The nanobody covered a largely hydrophobic surface of its target, an ApeI dehydratase-like domain-containing protein. The site took in a helix bearing both aliphatic and acidic side chains, a neighbouring strand with its flanking loops, and a loop presenting a histidine and a phenylalanine.

Target sequence: MNPAAHATVLRIAANHPSLPGHFPGQPIVPGVVLIDCVLQEAERWLQRPVHVLALPNAKFTAPLLPDQAAELQLKLDADELRFTLSRDGAALAQGLFRIAPMGNAAA

Starting nanobody: QVQLVESGGGLVRTGGSLRLSCAASGSISIILETKWYRQAPGLQREWIATIRKFWPPDYASSVEGRFTGSRENEETVYLYLNNLEPEDTAVYYCEVYDLVSRKNYWGQGTQVTVSS

The predicted pose of the binder on its target:
Amino acid sequence: MNPAAHATVLRIAANHPSLPGHFPGQPIVPGVVLIDCVLQEAERWLQRPVHVLALPNAKFTAPLLPDQAAELQLKLDADELRFTLSRDGAALAQGLFRIAPMGNAAA
Amino acid sequence: QVQLVESGGGLVRTGGSLRLSCAASGSISIILETKWYRQAPGLQREWIATIRKFWPPDYASSVEGRFTGSRENEETVYLYLNNLEPEDTAVYYCEVYDLVSRKNYWGQGTQVTVSS
């Protein structure tokens, strides 16, 4: 069964390769790192590469610190991949990617 | 693919100001942060600023308070260089990670020269 929605826990380790040198006194996960991790979880869920065509909507309402756990919810509807990230019931981020259609046609 | 071009460099006297720009063009791109670096002759490249779409900017201590970055739009970021000193003389570069291509891009650099 390959459901249209997926929930998992996202945690970005303090030793993540993209974190060194960011905010020495306030180590906040950069938005680009967070988004890349969301896409990696989507690829893992869908068991295929995810090719992003657009990010028409995104909102970041609170920071995520390294090693903090957050609940990631993903929903795929046609070529629209939605994500919601929350922690302790509070919203951290949400957005919508447009992605290339699933396919092995070119491969 | 993304093309990244810096501009706005030049020759300025000590205490002067410049506005650098980092402009992305070409294929569709999704850029959430732009990093600025500089490299003086014979020295290693130095990170100086990160300008972000959703979070506050970050600056190296060597430029904090003198340099200020801003996003103009989805494609262009500015870096305002104020109270320039001769030690700010360098080639200034911008770098982005594009989520569409999943690749890093660098500009060719823009020269800033600060005279005494």

All structures and binding effects here were model predictions, and experiments might show something different. Residues are numbered sequentially along each chain, without an antibody scheme. A script chose the mutations, always in the binder, and applied them to the best design so far, called the reference.

## Design 1: Leu32Phe and Asp58Ile

Leu32 in CDR1 rested against Val32 and Ile35 of the target helix, and Asp58 in CDR2 against target Phe23. Combining Leu32Phe with Asp58Ile gave a large predicted loss, with no reliable binding pose. The ring may have crowded the helix, but either mutation could have been responsible.

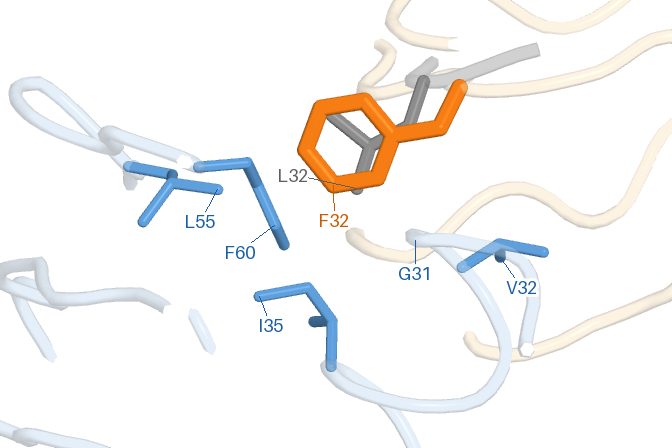
Leu32Phe near target Val32, Ile35 and Leu55, with the old side chain gray, the new one orange and target residues blue. These views use one predicted model apiece and draw its polar contacts as dashes; only those that persist from model to model count as bonds in the text.

## Design 2: Arg52Tyr

Arg52Tyr replaced a CDR2 arginine that only grazed target Phe23. Predicted affinity fell sharply, and the binder could not be placed with confidence. Since the arginine had contributed little contact, the likelier problem was accommodating a rigid ring where a flexible chain had been.

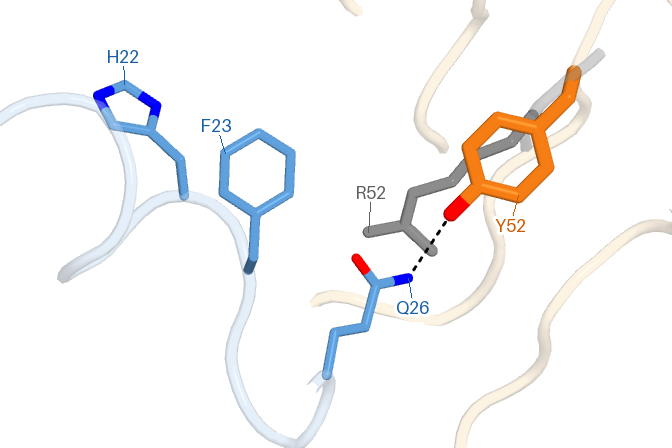
Arg52Tyr with target His22, Phe23 and Gln26.

## Design 3: Arg102Thr

Arg102 in CDR3 formed salt bridges with Asp36 and Glu43 on the target helix. Arg102Thr brought a large predicted loss and left the pose uncertain. Threonine is short and neutral, so it probably could neither span these acids nor offset their charge.

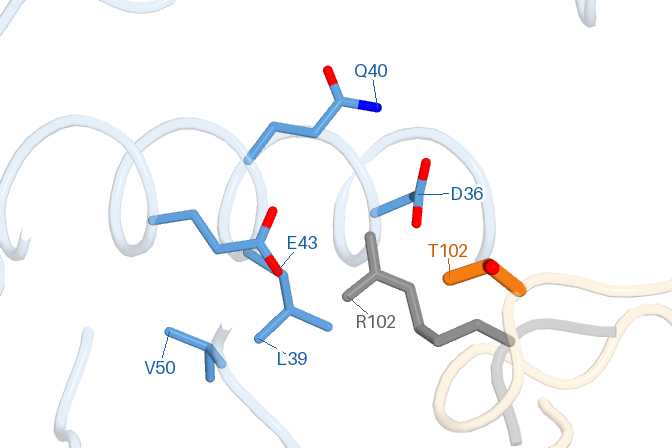
Arg102Thr laid onto the earlier design's pose, with target Asp36, Leu39 and Glu43.

## Design 4: Ser101Thr

Ser101Thr added a methyl group to a CDR3 residue that had no lasting contact with the target. Predicted affinity rose, and this design became the reference. The threonine made no consistent contact either, so the contacts did not explain the gain.

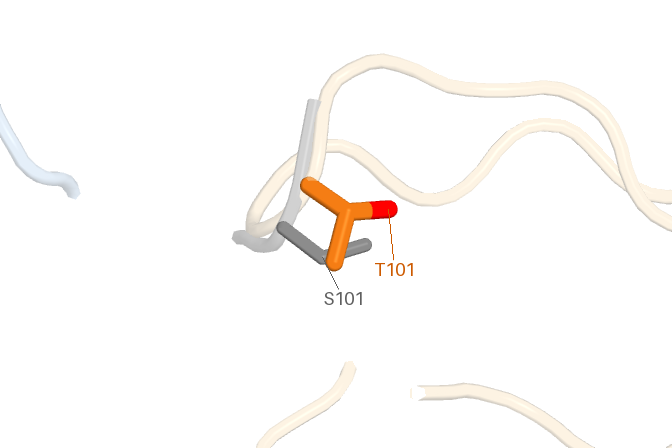
Ser101Thr, with no target residue close enough to be drawn.

## Design 5: Leu32Phe and Leu99Arg

Leu32Phe and Leu99Arg changed two leucines facing the target helix: Leu32 lay on its Val32 and Ile35, and Leu99 of CDR3 on its Ile35 and Leu39. The predicted loss was large, and no dependable pose emerged. Extra bulk, a charge among hydrophobic side chains, or both may have spoiled the fit.

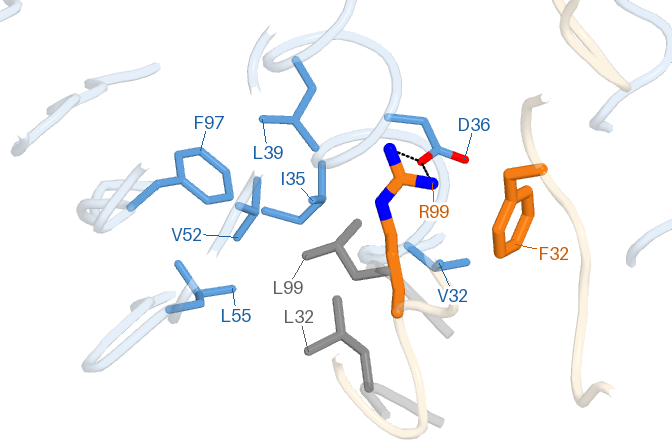
Leu99Arg and Leu32Phe with target Val32, Ile35, Asp36 and Leu39.

## Design 6: Val100Leu

Val100Leu lengthened a CDR3 side chain that brushed target Val52. Predicted affinity fell. The leucine touched that valine just as lightly, leaving no explanation in the contacts, though the loop may have preferred a residue branched close to the backbone.

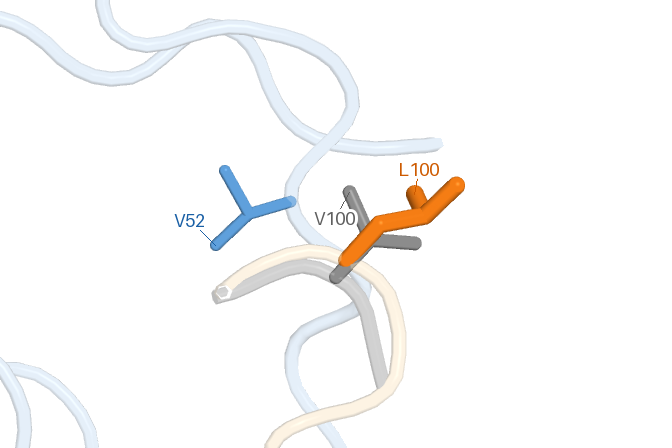
Val100Leu beside target Val52.

## Design 7: Phe54Tyr

Phe54 in CDR2 nestled against target Leu55, Ala58 and Phe60, and Phe54Tyr gave its ring a hydroxyl. Predicted affinity was essentially unchanged, so the reference stayed. Of those partners the tyrosine kept only Phe60, while binder Leu32 lost target Val32 and binder Leu99 lost target Leu39. Retaining a ring against Phe60 may have been sufficient.

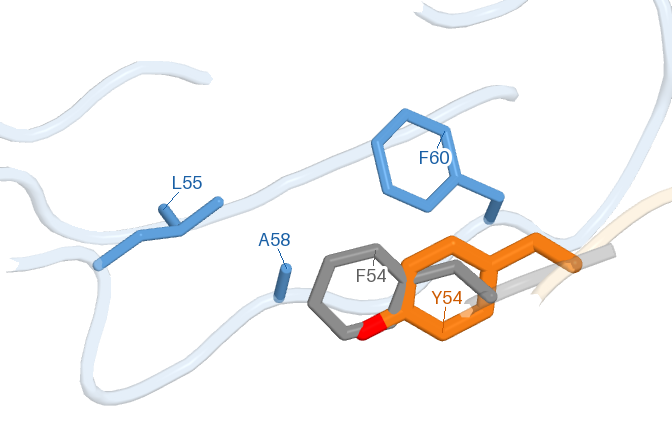
Phe54Tyr with target Leu55, Ala58 and Phe60.

## Design 8: Leu32Tyr

Leu32Tyr changed only the leucine lying on target Val32 and Ile35. Predicted affinity fell steeply, with no trustworthy placement of the binder. Together with both designs containing Leu32Phe, this suggested that the space beside the helix suited an aliphatic side chain better than an aromatic ring.

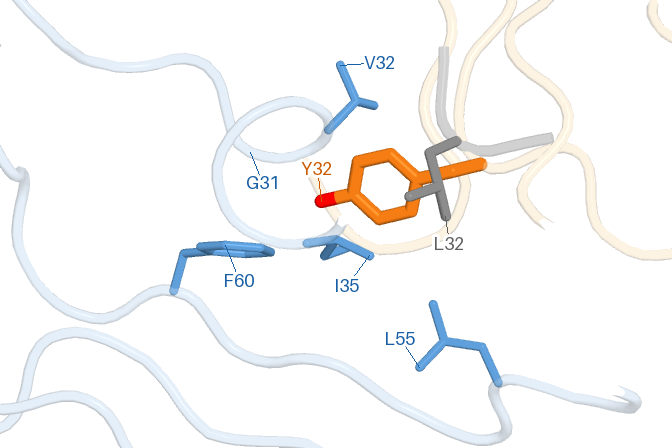
Leu32Tyr with target Gly31, Val32, Ile35 and Leu55.

## Design 9: Ile30Leu and Phe54Gly

Ile30Leu altered the CDR1 contact with target Ala54 and Leu55, while Phe54Gly removed the ring that met target Leu55, Ala58 and Phe60. A large predicted loss followed, and the pose was unresolved. Glycine would be expected to leave a gap and loosen CDR2, although the two mutations were not separated.

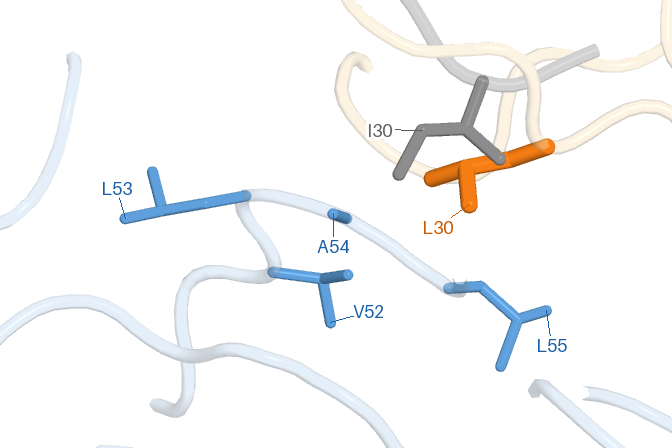
Ile30Leu with target Val52, Leu53, Ala54 and Leu55.

## Design 10: Tyr97Asp and Leu99Met

In CDR3, Tyr97 leaned on target Val32 and Asp36 and hydrogen-bonded to the latter, while Leu99 touched target Ile35 and Leu39. With Tyr97Asp and Leu99Met, predicted affinity fell far below the reference and no convincing complex formed. The new aspartate may have repelled target Asp36, but the methionine's share was unknown.

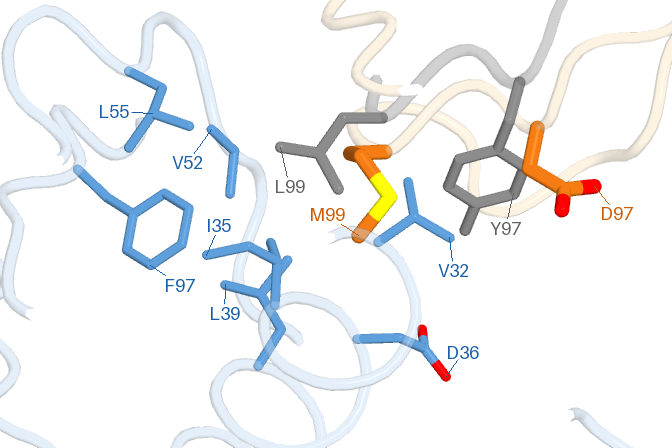
Leu99Met and Tyr97Asp with target Val32, Ile35, Asp36 and Leu39.

## Design 11: Phe54Lys

Phe54Lys put a flexible, charged chain in place of the ring against target Leu55, Ala58 and Phe60. The result was a large predicted loss without a reliable pose. These nonpolar side chains probably offered nothing to compensate for stripping water from a lysine.

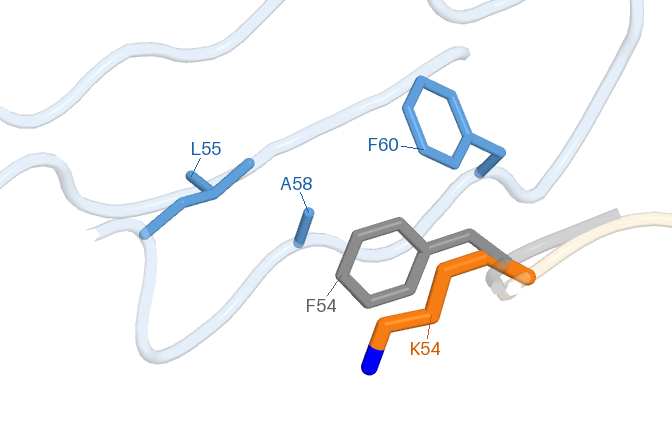
Phe54Lys with target Leu55, Ala58 and Phe60.

## Design 12: Phe54Ala

Phe54Ala cut the same ring, the partner of target Leu55, Ala58 and Phe60, back to a methyl group. Predicted affinity again fell sharply, and the binder's position was uncertain. Being nonpolar was apparently not enough: only phenylalanine and tyrosine had been tolerated, suggesting a need for a broad aromatic surface.

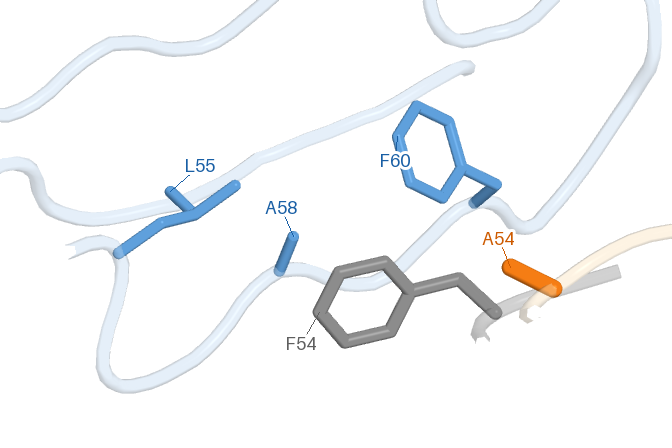
Phe54Ala with target Leu55, Ala58 and Phe60.

## Design 13: Arg52Glu and Lys53Ala

Arg52Glu and Lys53Ala replaced two adjacent positive residues in CDR2, neither of which held a persistent target contact in the reference. The pair produced a predicted gain and joined Ser101Thr in the new reference.

The pose shifted, and Glu52 hydrogen-bonded to the backbone of target Gly31, while Ala53 found no regular partner. Binder Glu33 gained a hydrogen bond to target His22, binder Phe54 reached Gly31, and binder Trp55 traded Gly31 for target Phe23. In CDR3, Tyr97 lost target Val32 and Leu99 lost target Leu39. A carboxylate is well suited to accepting a backbone hydrogen bond, which may have anchored the new pose, but removing the lysine could also have mattered.

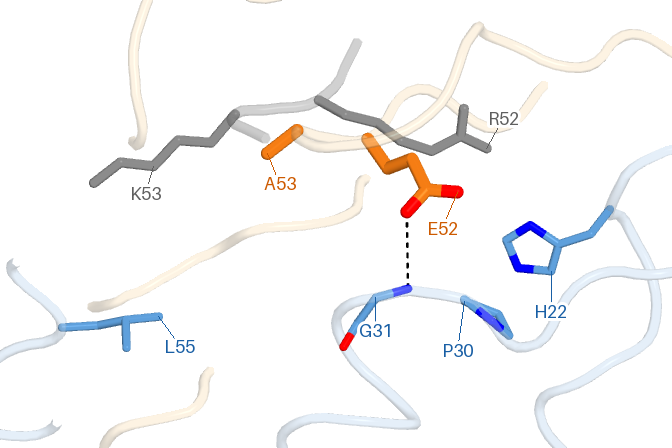
Arg52Glu and Lys53Ala with target His22, Pro30, Gly31 and Leu55.

## Design 14: Val100Leu

Val100Leu was applied to the new reference, where the valine still only skimmed target Val52. It gave a predicted loss once more. The leucine now lay against target Leu53, binder Tyr97 regained target Val32, and binder Leu99 left target Ile35 for Val52 and Leu55. The added contacts did not help, consistent with the loop's shape favoring valine.

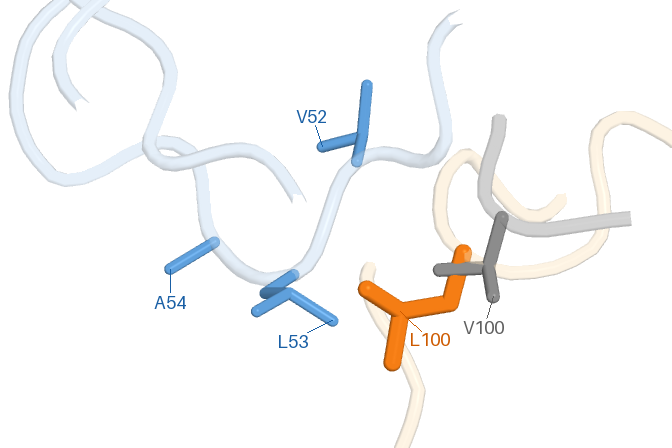
Val100Leu with target Val52, Leu53 and Ala54.

## Design 15: Glu33Leu and Leu99Asn

Glu33 in CDR1 hydrogen-bonded to target His22 and touched target Val32, while Leu99 sat on target Ile35. Predicted affinity fell with Glu33Leu and Leu99Asn. Leu33 contacted target Pro30 and Val32, and Asn99 hydrogen-bonded to that valine's backbone and touched target Asp36.

Binder Lys35 gained backbone hydrogen bonds to target Ser18 and Pro20, but binder Ile30 lost target Ala54, and CDR2 loosened its hold on target Phe23. The new interactions apparently did not make up for those surrendered, though neither mutation could be blamed alone.

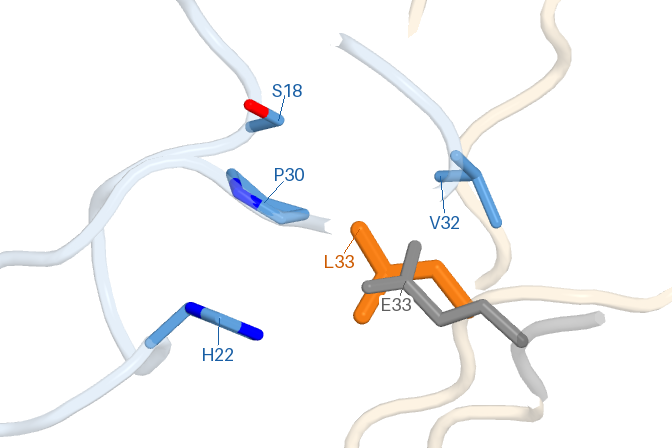
Glu33Leu with target Ser18, His22, Pro30 and Val32.

## Design 16: Asp58Thr and Tyr97Leu

Asp58Thr and Tyr97Leu replaced two hydrogen-bonding residues: Asp58 touched target His22 and Phe23 and bonded to the latter's backbone, while Tyr97 bonded to target Asp36. The outcome was a predicted loss. Thr58 scarcely reached Phe23, and Leu97 only brushed target Val32. Binder Trp55 and Leu99 also lost target Phe23 and Ile35, respectively, so weakening on either side of the site may have contributed.

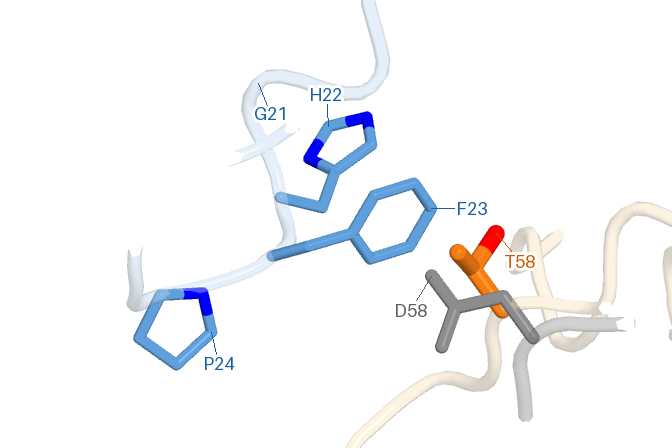
Asp58Thr with target Gly21, His22, Phe23 and Pro24.

## Design 17: Glu52Tyr

Glu52Tyr replaced the glutamate bonded to the backbone of target Gly31. The predicted loss was large, and no pose could be assigned confidently. Losing that bond may have hurt, but tyrosine had fared badly in place of arginine too, suggesting that the ring itself fitted poorly.

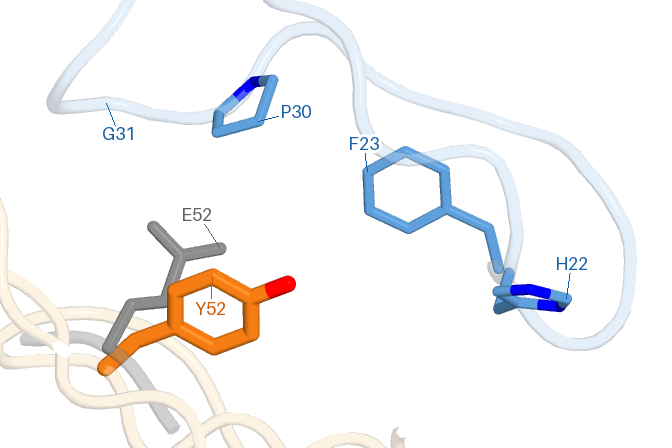
Glu52Tyr with target His22, Phe23, Pro30 and Gly31.

## Design 18: Pro56Trp and Asp58Asn

In CDR2, Pro56 and Asp58 both lay against target Phe23, with Asp58 also bonding to its backbone and touching target His22. Under Pro56Trp and Asp58Asn, predicted affinity fell. Trp56 spanned target Phe23 and Ile28, and Asn58 touched Phe23 without the hydrogen bond. Binder Glu52 switched its bond from target Gly31 to His22, while binder Glu33 lost its own to that histidine. This polar rearrangement may have outweighed the added packing.

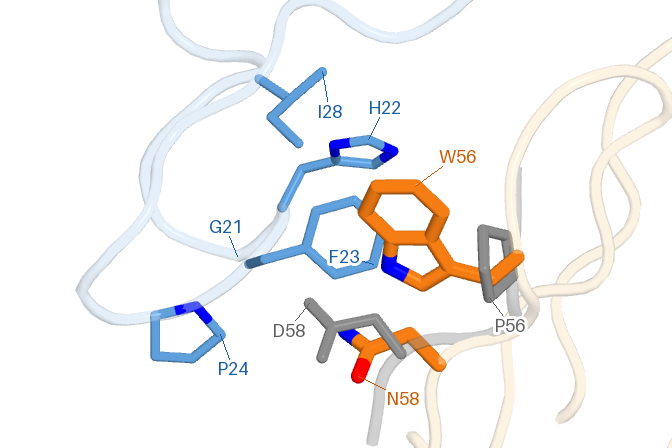
Asp58Asn and Pro56Trp with target His22, Phe23 and Ile28.

## Design 19: Ile28Thr and Thr50Pro

Ile28Thr changed a CDR1 residue with no sustained target contact, and Thr50Pro a CDR2 residue resting on target His22. Predicted affinity rose, and both mutations were kept. Thr28 merely grazed target Leu53, as Pro50 did target His22 and Phe23. Binder Trp55 lost its contact with Phe23, and binder Asp58 its hydrogen bond there. The contacts did not account for the gain; proline may have stiffened CDR2, or threonine may have suited an exposed position.

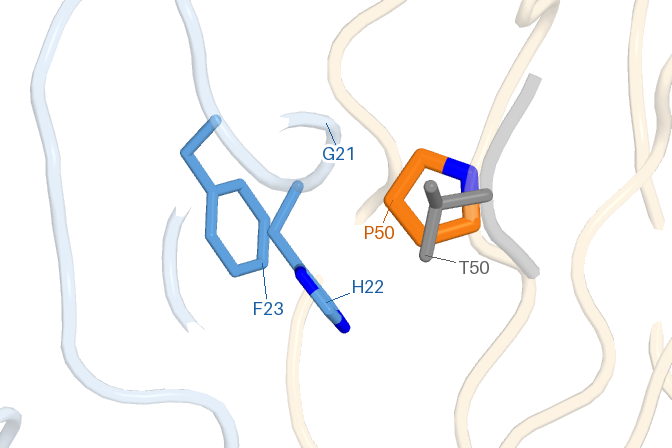
Thr50Pro with target Gly21, His22 and Phe23.

## The resulting nanobody

Design 19 was the best overall, carrying Ile28Thr, Thr50Pro, Arg52Glu, Lys53Ala and Ser101Thr. Its predicted gain over the start was large, and its interface was modelled with moderate confidence.

Final sequence: QVQLVESGGGLVRTGGSLRLSCAASGSTSIILETKWYRQAPGLQREWIAPIEAFWPPDYASSVEGRFTGSRENEETVYLYLNNLEPEDTAVYYCEVYDLVTRKNYWGQGTQVTVSS

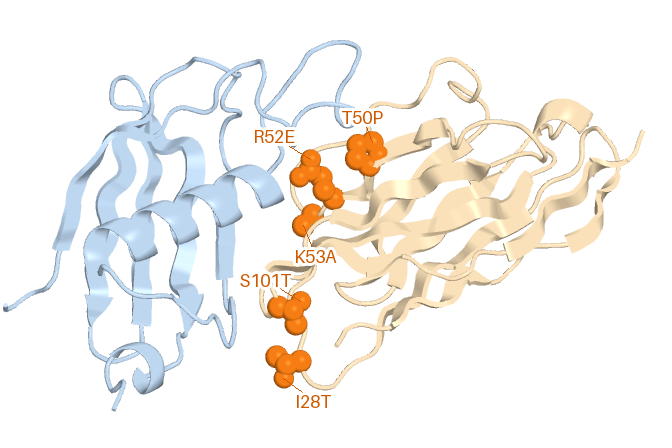
The whole final complex, with the target pale blue, the binder pale orange and side chains that differ from the start as orange spheres.

## What the predictions favored

Along the target helix and nearby loop, the predictions favored aliphatic binder residues: Ile30 on target Ala54 and Leu55, Leu32 on target Val32 and Leu55, and Leu99 on target Ile35. The helix's acids were met by binder Arg102, bridging Asp36 and Glu43, and by binder Tyr97, hydrogen-bonding to Asp36. The target strand called for an aromatic ring at binder position 54, against Phe60. Beside it, binder Trp55, which was never mutated, covered target Phe60, Ala62 and Pro63.

Around the target's histidine loop and the start of its helix, the favored binder residues were acidic: Glu33 bonded to His22, Glu52 bonded to the Gly31 backbone, and Asp58 lay against Phe23. Binder Lys35 and framework Trp47, both untested, also met that loop. Evidence for binder positions 30, 33, 58, 97 and 99 was less direct, since they changed only in paired mutations.

The predictions argued against aromatic rings at binder positions 32 and 52, small or positively charged residues at 54, leucine at 100, and giving up the salt bridges at 102. Every predicted gain came from positions that had little or no target contact in the starting design, which favored preserving the central packing and salt bridges while varying the residues around them.